# Design review: a helical minibinder against YabP

A phenylalanine supplies the only aromatic ring at this site on YabP, a sporulation protein from Clostridium. The rest of the site mixes aliphatic and polar side chains, mostly on strands. The binder is a helical protein of 76 residues. Every structure and binding effect described here is a computational prediction, not a measurement.

Target sequence: MEENITRSEKSELKLEDRRVLTVTGVLEVINFDEEKINLNTILGALQILGECLKINKIDVKDGNVSISGKIKALNYKTHQKKKRKKLSIFKRLQKRD

Starting binder: SPDQRRIRRLRREHARRAAELRPLAEAAGDAEVGRMFRFFLVLLELLRQNAGQPDDAFSYADQLANRNRMIREALQ

Backbone model:
């Protein structure tokens, strides 16, 4: 019903020079590569589009993620449709042997 | 090359740790502990990708080493 512990109820975006993006209120990193990072946040799913994207830092306790690269777009999705498992995207980030 | 063999060994170790953690993350579901486990899975992937770049890996490794303490604090 109600979560009254010390957990933050805000999600903020801080974009510096279109090169460093800090996101708070992150519940999950869905997937990531150099062109696209998908996050679940308390405000909904957030898609980050760009070039040479890297996750610089994750703070697990506070749900903060720092991303660098050339940021091109930030898209919030208010309705999420069910998707296939994200295993195929994760496998593309790993070199097959 | 000895450096390449060491890097491959580190990548395999991080992958093994992720495989051990993944069922726990799935079992925990959407609870806060489950989200914390899924963040740790991302940290392990970043360690794997940065096995040859120790400066970038240090923060990820530190958070993993403190995993049990972080879980305990989140459950309070």
């Amino acid at each position: 019903m109600e979560e009254n512990i010390t957990r933050s109820e805000k999600s903020e975006l801080k974009l510096e020079d279109r090169r460093v993006l800090t996101v708070t209120g992150v519940l999950e990193v869905i997937n990531f590569d150099e062109e696209k990072i998908n996050l679940n946040t308390i405000l909904g799913a957030l898609q980050i589009l760009g070039e040479c994207l890297k996750i610089n830092k994750i703070d697990v306790k506070d749900g903060n993620v720092s991303i660098s690269g050339k940021i091109k777009a930030l898209n919030y999705k208010t309705h999420q449709k069910k998707k296939r498992k994200k295993l195929s995207i994760f496998k593309r980030l790993q070199k097959r042997d | 090359s000895p450096d390449q063999r060491r890097i491959r060994r580190l990548r395999r170790e991080h992958a093994r740790r992720a495989a051990e953690l993944r069922p726990l993350a799935e079992a925990a579901g959407d609870a806060e502990v489950g989200r914390m486990f899924r963040f740790f899975l991302v940290l392990l992937e970043l360690l794997r990708q940065n096995a040859g770049q120790p400066d970038d890996a240090f923060s990820y490794a530190d958070q993993l080493a403190n995993r049990n303490r972080m879980i305990r604090e989140a459950l309070q």

At the start, binder helix 2 lays Phe39, Val42, Leu43 and Leu46 across a patch that includes the target's Val26, Val29, Phe32, Ile55 and Ile58. From helix 3, Tyr60 and Gln63 hydrogen-bond to the target's backbone. Each step mutates the working design, meaning the best binder so far, and is compared with it.

## 1. F39M and R48V

If F39M and R48V are made, predicted binding to the target is poorer. Phe39, on binder helix 2, rests against the target's Val26, Leu27, Ile58, Val60 and Gly63, while binder Arg48 has no lasting contact. The variant cannot be placed reliably. A flexible methionine may fill the ring's space poorly, though the two mutations are not separated.

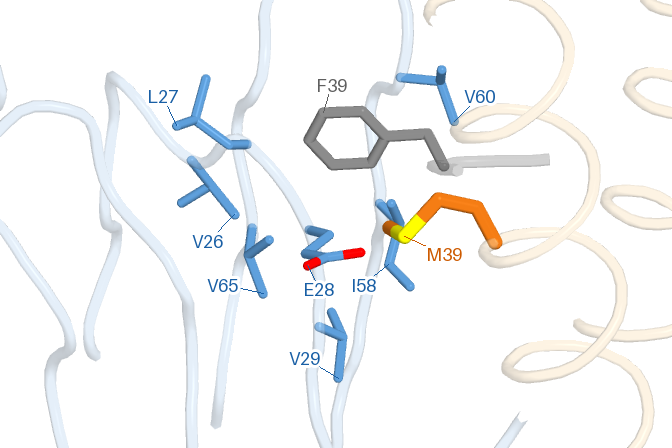
F39M near target Val26, Leu27, Ile58 and Val60, with the old side chain gray, the new one orange and target residues blue. In every panel, a dashed line is a polar contact in that particular model; the text goes by what most predictions agree on, which may be fewer bonds.

## 2. R35Y and L43I

The model says R35Y with L43I weakens the interface. On helix 2, Arg35 lies against target Leu27 and Leu43 against target Ile58. No dependable bound arrangement emerges afterward. Tyrosine is stiffer than arginine, and isoleucine branches closer to the backbone than leucine, so either could disturb the fit.

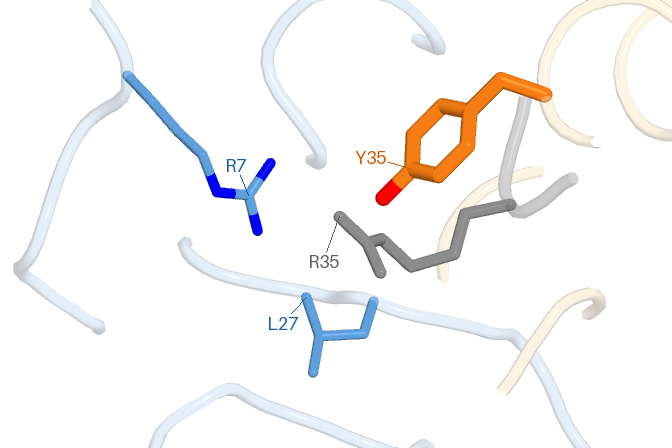
R35Y laid onto the earlier pose, beside target Arg7 and Leu27.

## 3. R35Y and E45L

R35Y with E45L, compared with the working design, is predicted to reduce affinity. The arginine that meets target Leu27 is replaced again, along with helix 2's Glu45, which only grazes target Phe32. The new contacts are uncertain. A second loss casts suspicion on binder Tyr35, although neither variant tests it alone.

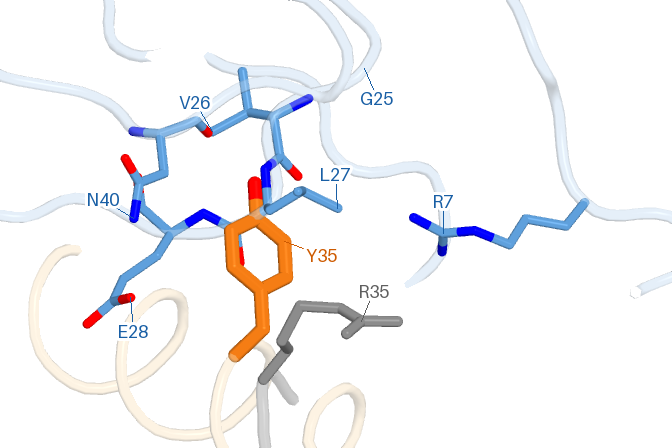
R35Y laid onto the earlier pose, near target Val26, Leu27 and Glu28.

## 4. E32A and L46M

E32A with L46M likely makes a looser binder, by prediction. Binder Glu32 has no steady partner, but Leu46, farther along helix 2, spans target Phe32 and Ile55. The variant finds no clear position on YabP. Methionine keeps the hydrophobic character, so any cost from that mutation probably concerns shape or flexibility.

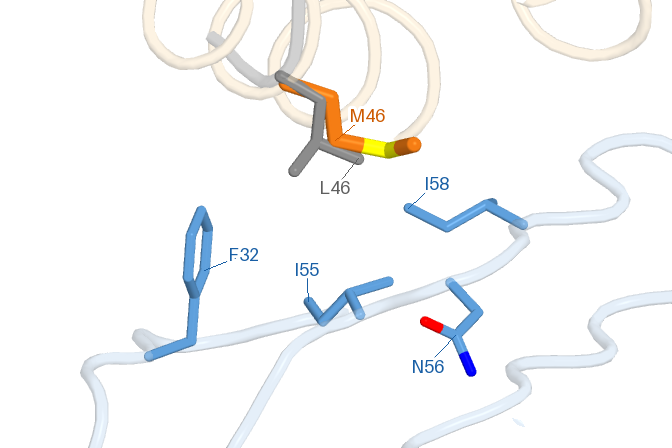
L46M laid onto the earlier pose, near target Phe32 and Ile55.

## 5. E32F and R48L

If the binder receives E32F and R48L, it is expected to bind less strongly. Neither helix 2 residue holds the target beforehand, and the variant's placement is doubtful, so contacts do not explain the result. Trading charges for hydrophobic side chains may simply leave greasy surface with nothing to cover it.

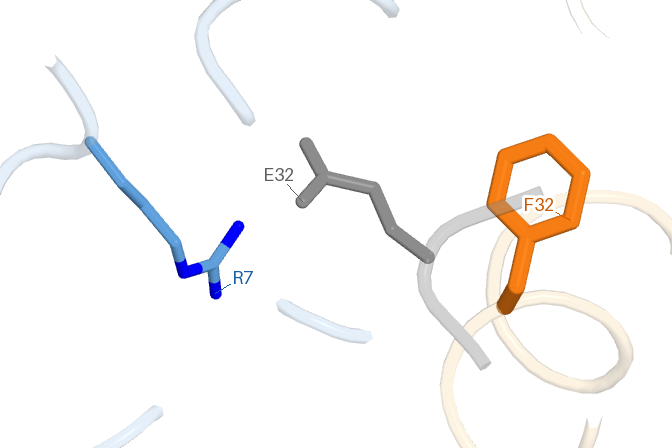
E32F laid onto the earlier pose, with target Arg7.

## 6. R38I and R48N

Against YabP, the variant with R38I and R48N is computed to be a worse binder than the working design. Arg38 on helix 2 leans on target Glu28 and forms a salt bridge with it, whereas binder Arg48 is unengaged. No trustworthy complex results. Isoleucine cannot pair with a carboxylate, which may contribute to the loss.

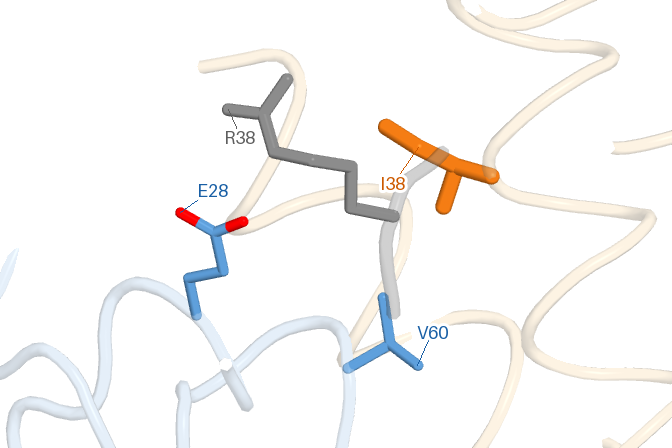
R38I laid onto the earlier pose, with target Glu28 and Val60.

## 7. F40L and Q63R

If F40L and Q63R are made, binding is expected to be poorer. Phe40 on helix 2 touches target Val60, and Gln63 on helix 3 hydrogen-bonds to the backbone of target Ile58. Where the replacements sit is unresolved. Leucine offers less surface, and arginine lacks the amide that can both donate and accept hydrogen bonds. Either could matter.

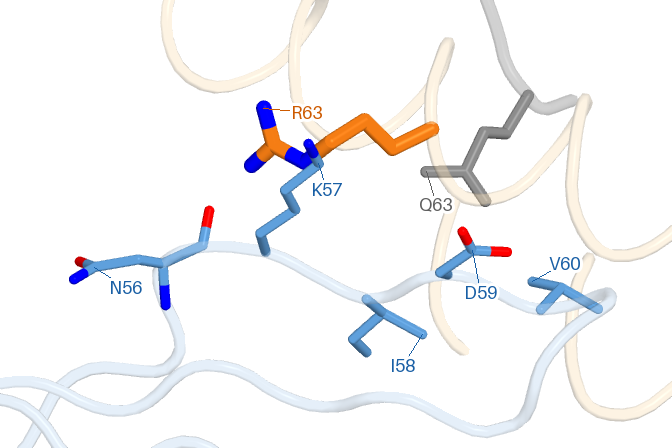
Q63R laid onto the earlier pose, along target Asn56 through Val60.

## 8. R22I and Y60S

According to the model, R22I with Y60S weakens the interface. Arg22 on helix 1 makes no regular contact, while Tyr60 on helix 3 hydrogen-bonds to the backbone of target Ile55. The variant has no settled binding mode. Serine keeps a hydroxyl but is probably too short to deliver it to the same place.

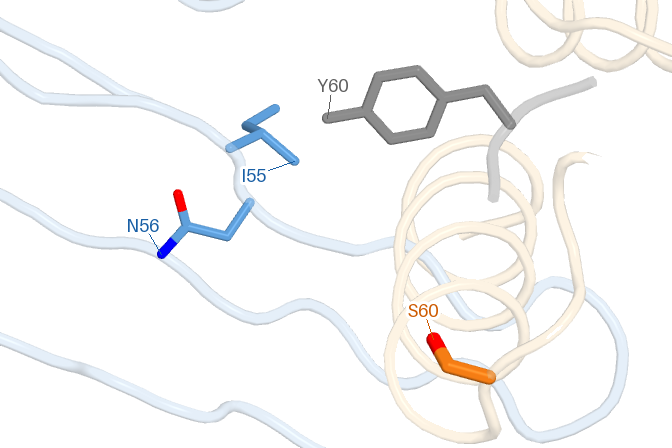
Y60S laid onto the earlier pose, near target Ile55 and Asn56.

## 9. E32R and Q49L

E32R with Q49L, compared with the still unchanged starting design, is predicted to enhance affinity greatly. On helix 2, Gln49 only brushes target Phe32, whereas Leu49 sits firmly against the ring. The new binder Arg32 just reaches target Asp62. A nonpolar partner for the ring is an attractive explanation, but the charge reversal may also help.

The binder also shifts. Its Gln63 adds a hydrogen bond to the backbone of target Asn56 and contact with Lys57, and its Arg67 bonds to the backbone of target Asp59. Binder Met36, Phe39 and Phe40 lose their packing against target Val60. Both mutations enter the working design.

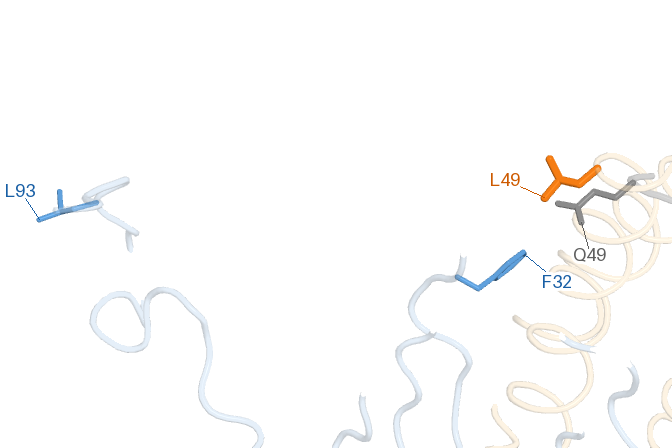
Q49L with target Phe32 and Leu93.

## 10. R17N and M70Q

R17N with M70Q likely makes the binder much looser, according to the prediction. Arg17 on helix 1 has no stable target contact, but Met70 on helix 3 covers target Val60. The variant cannot be positioned with confidence. In this background, a polar glutamine may leave that valine with too little hydrophobic cover.

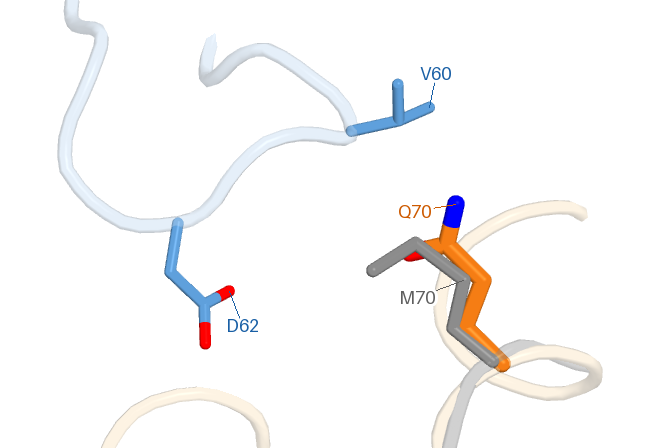
M70Q laid onto the earlier pose, near target Val60 and Asp62.

## 11. L10D and M70Q

If the binder takes L10D and M70Q, it is expected to bind far less strongly. The methionine over target Val60 is removed again, and no reliable complex appears. Binder Leu10 does not engage the target, but aspartate could destabilize helix 1. The shared M70Q is suspect in this working design, though it is not isolated.

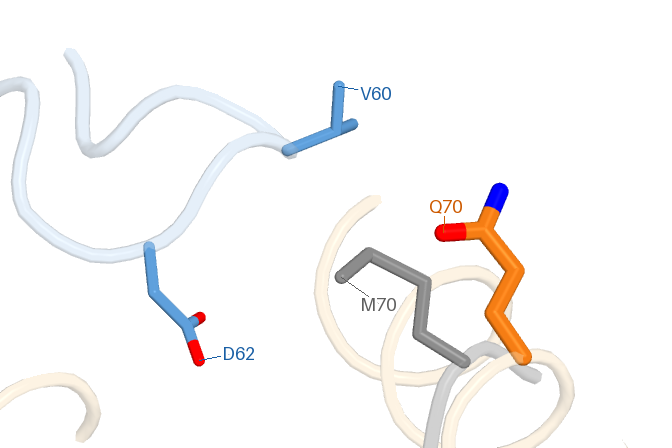
M70Q overlaid on the earlier pose, with target Val60 and Asp62.

## 12. M36Y and E45D

For this target, the variant with M36Y and E45D is modelled as a far worse binder. Both helix 2 residues make only glancing contact, Met36 with target Asp62 and Glu45 with target Phe32, and the variant's contacts are undetermined. Such light touches do not explain so large a loss. Tyrosine's bulk or aspartate's low helix propensity might.

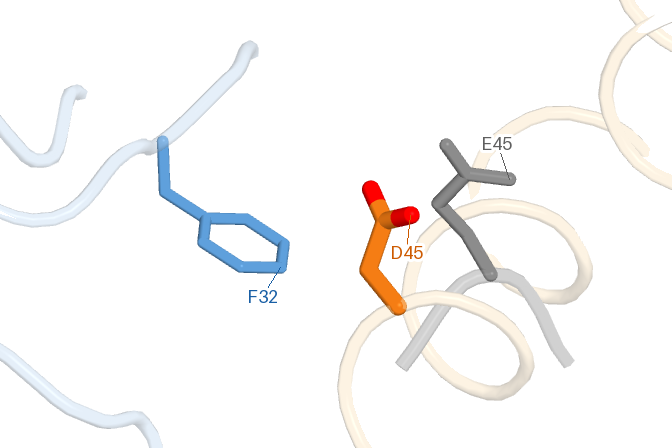
E45D beside target Phe32.

## 13. A25V and R67M

If A25V and R67M are made, predicted binding is better. Position 25 on helix 1 has no steady contact before or after. On helix 3, Arg67 gives up a hydrogen bond to the backbone of target Asp59 and a salt bridge with Asp62, and Met67 settles against target Val60 instead.

The binder shifts, bringing its Met36 and Phe39 back onto that valine. Burying it plausibly outweighs polar links that must compete with water, although A25V may contribute. Both mutations are carried forward.

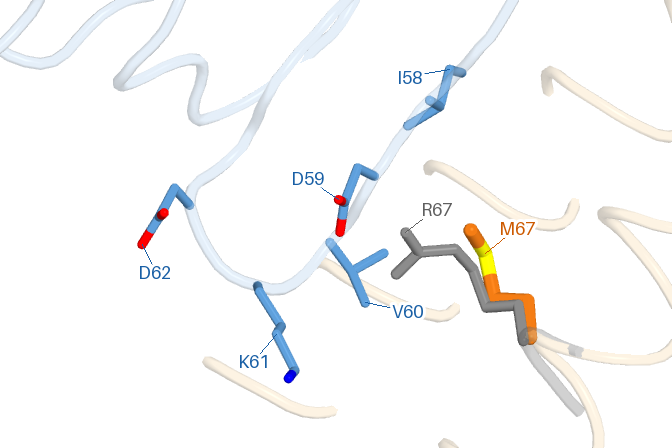
R67M near target Asp59, Val60 and Asp62.

## 14. L46W and N50Q

The model says L46W with N50Q weakens the interface. On helix 2, Trp46 keeps leucine's contacts with target Phe32 and Ile55 and adds Lys54, while Gln50 loses asparagine's faint touch on that lysine. Binder Leu49, however, no longer packs against target Phe32. The large indole may gain its reach at a useful neighbor's expense.

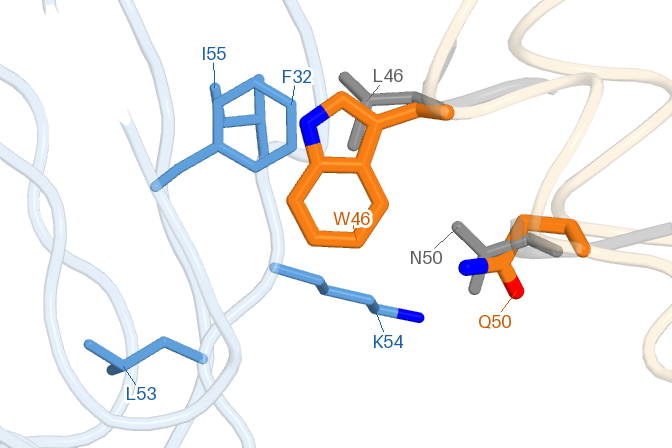
L46W and N50Q near target Phe32, Lys54 and Ile55, with the old binder laid onto the new pose.

## 15. V33T and L46S

V33T with L46S, compared with the working design, is predicted to reduce affinity sharply. On helix 2, Val33 has no persistent target contact, while Leu46 bridges target Phe32 and Ile55. No convincing placement remains. Small, polar serine would probably leave a gap there. Together with the methionine and tryptophan variants, this suggests that both size and shape matter.

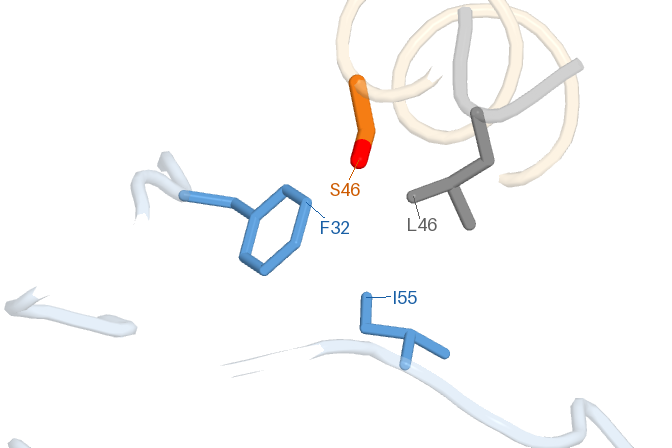
L46S beside target Phe32 and Ile55.

## 16. R38K, F39M, E45L and L46F

R38K, F39M, E45L and L46F together are predicted to make a much looser binder. They alter helix 2's salt bridge to target Glu28, its broad aromatic contact around target Val29 and Ile58, and its cover of target Phe32 and Ile55. The resulting geometry is unclear. F39M and E45L recur from earlier losses, but blame cannot be divided.

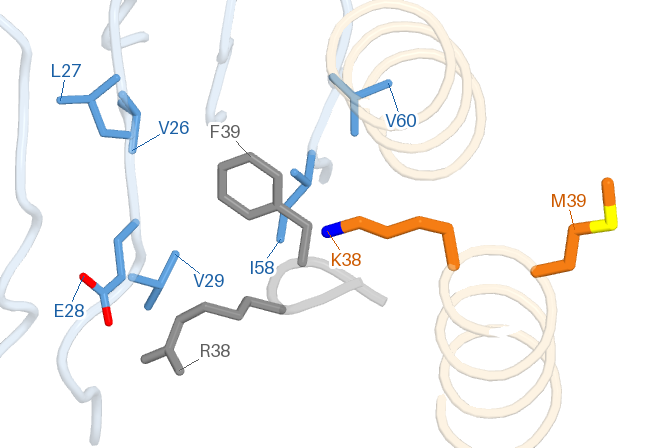
F39M and R38K laid onto the earlier pose, near target Glu28, Val29, Ile58 and Val60.

## 17. R17N, M67I, R69A and M70Q

If the binder receives R17N, M67I, R69A and M70Q, it is expected to bind more strongly. On helix 3, Ile67 keeps methionine's contact with target Val60, while Gln70 only skims the valine that Met70 covered. Binder positions 17 and 69 have no steady contacts either way, so the contacts do not account for the gain.

R17N and M70Q are the same pair that fares badly in step 10, so their effect depends on the surrounding sequence. Perhaps a hydrophobic residue at binder position 67 makes Met70 dispensable, and Ala69 may steady the helix. All four mutations join the working design.

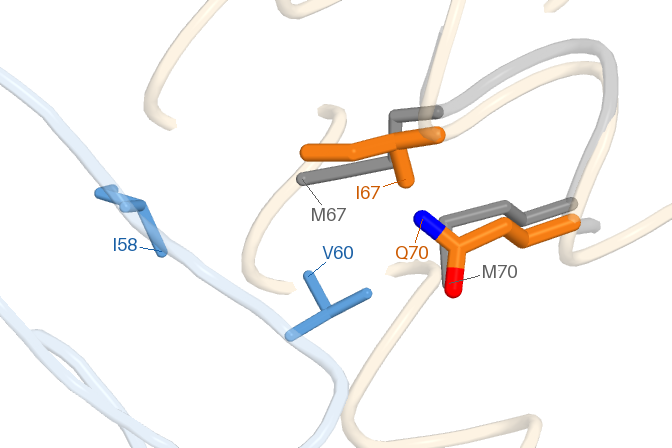
M67I and M70Q near target Ile58 and Val60.

## 18. Y60I and Q63G

Against YabP, the variant with Y60I and Q63G is computed to be a far worse binder. Binder Tyr60 bonds to the backbone of target Ile55. Binder Gln63 bonds to the backbone of target Asn56 and Ile58 and lies against Lys57. The variant lacks a credible bound position. Neither replacement can make side-chain hydrogen bonds, and glycine may also loosen helix 3.

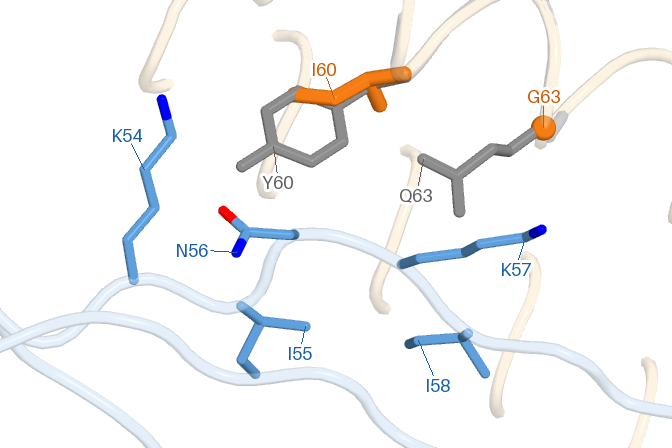
Q63G and Y60I laid onto the earlier pose, along target Lys54 through Ile58.

## 19. F39H, V42L, L46I and I67M

If F39H, V42L, L46I and I67M are made, predicted binding is far poorer. Binder Phe39, Val42 and Leu46 cover the patch around target Val29, Phe32, Ile55 and Ile58, while binder Ile67 meets target Val60. The new contacts cannot be assigned. Methionine is tolerated at position 67 in step 13, so the more polar histidine and the reshaped helix 2 side chains seem likelier causes.

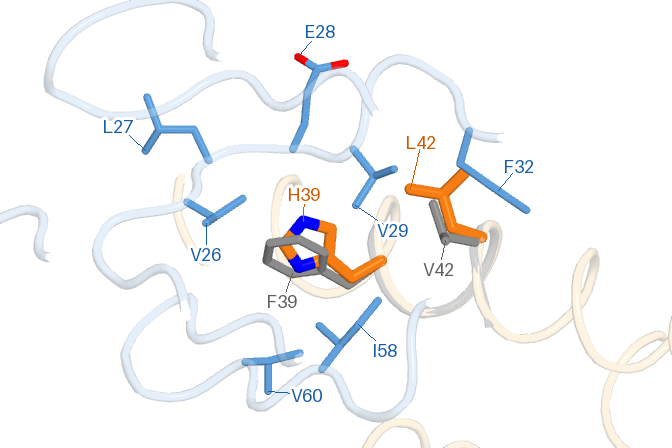
F39H and V42L laid onto the earlier pose, near target Val29, Phe32, Ile58 and Val60.

## What YabP wants from a binder

The best design comes from step 17 and carries R17N, A25V, E32R, Q49L, R67I, R69A and M70Q relative to the start. It is predicted to bind far better than the starting binder, with a confidently modelled interface.

Final binder: SPDQRRIRRLRREHARNAAELRPLVEAAGDARVGRMFRFFLVLLELLRLNAGQPDDAFSYADQLANINAQIREALQ

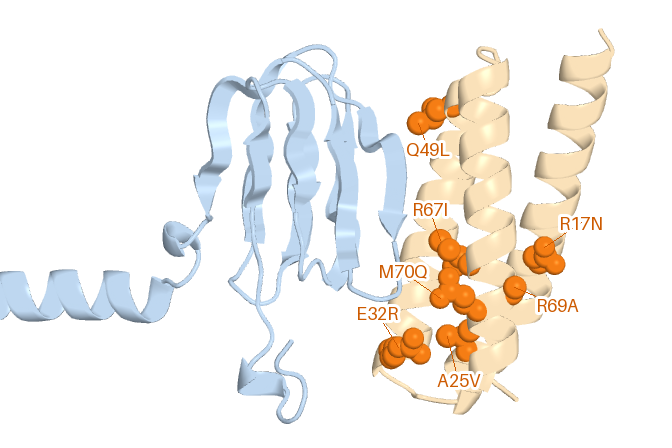
The final complex, with the target pale blue, the binder pale orange and side chains that differ from the start as orange spheres.

The predictions favor a closely fitted hydrophobic stripe on binder helix 2. Phe39 spreads over target Val26 through Val29, Ile58 and Val60. Binder Val42 and Leu43 meet target Ile58, Leu46 spans target Phe32 and Ile55, and Leu49 adds cover for the ring. Target Val60 appears to suit nonpolar partners, here also binder Met36 and Ile67.

They also favor polar side chains long enough to reach the target's strand backbone from helix 3, as Tyr60 and Gln63 do. Binder Arg35 rests on target Leu27, and binder Asp56 forms a salt bridge with target Lys54 that no mutation tests directly.

The predictions disfavor variants that replace binder Phe39 or Leu46, even with other hydrophobic residues, that strip the hydrogen-bonding groups from positions 60 and 63, or that add greasy surface with no partner. Because every step combines mutations, these preferences are inferences, and a mutation rejected in one background may deserve another test once its neighbors change.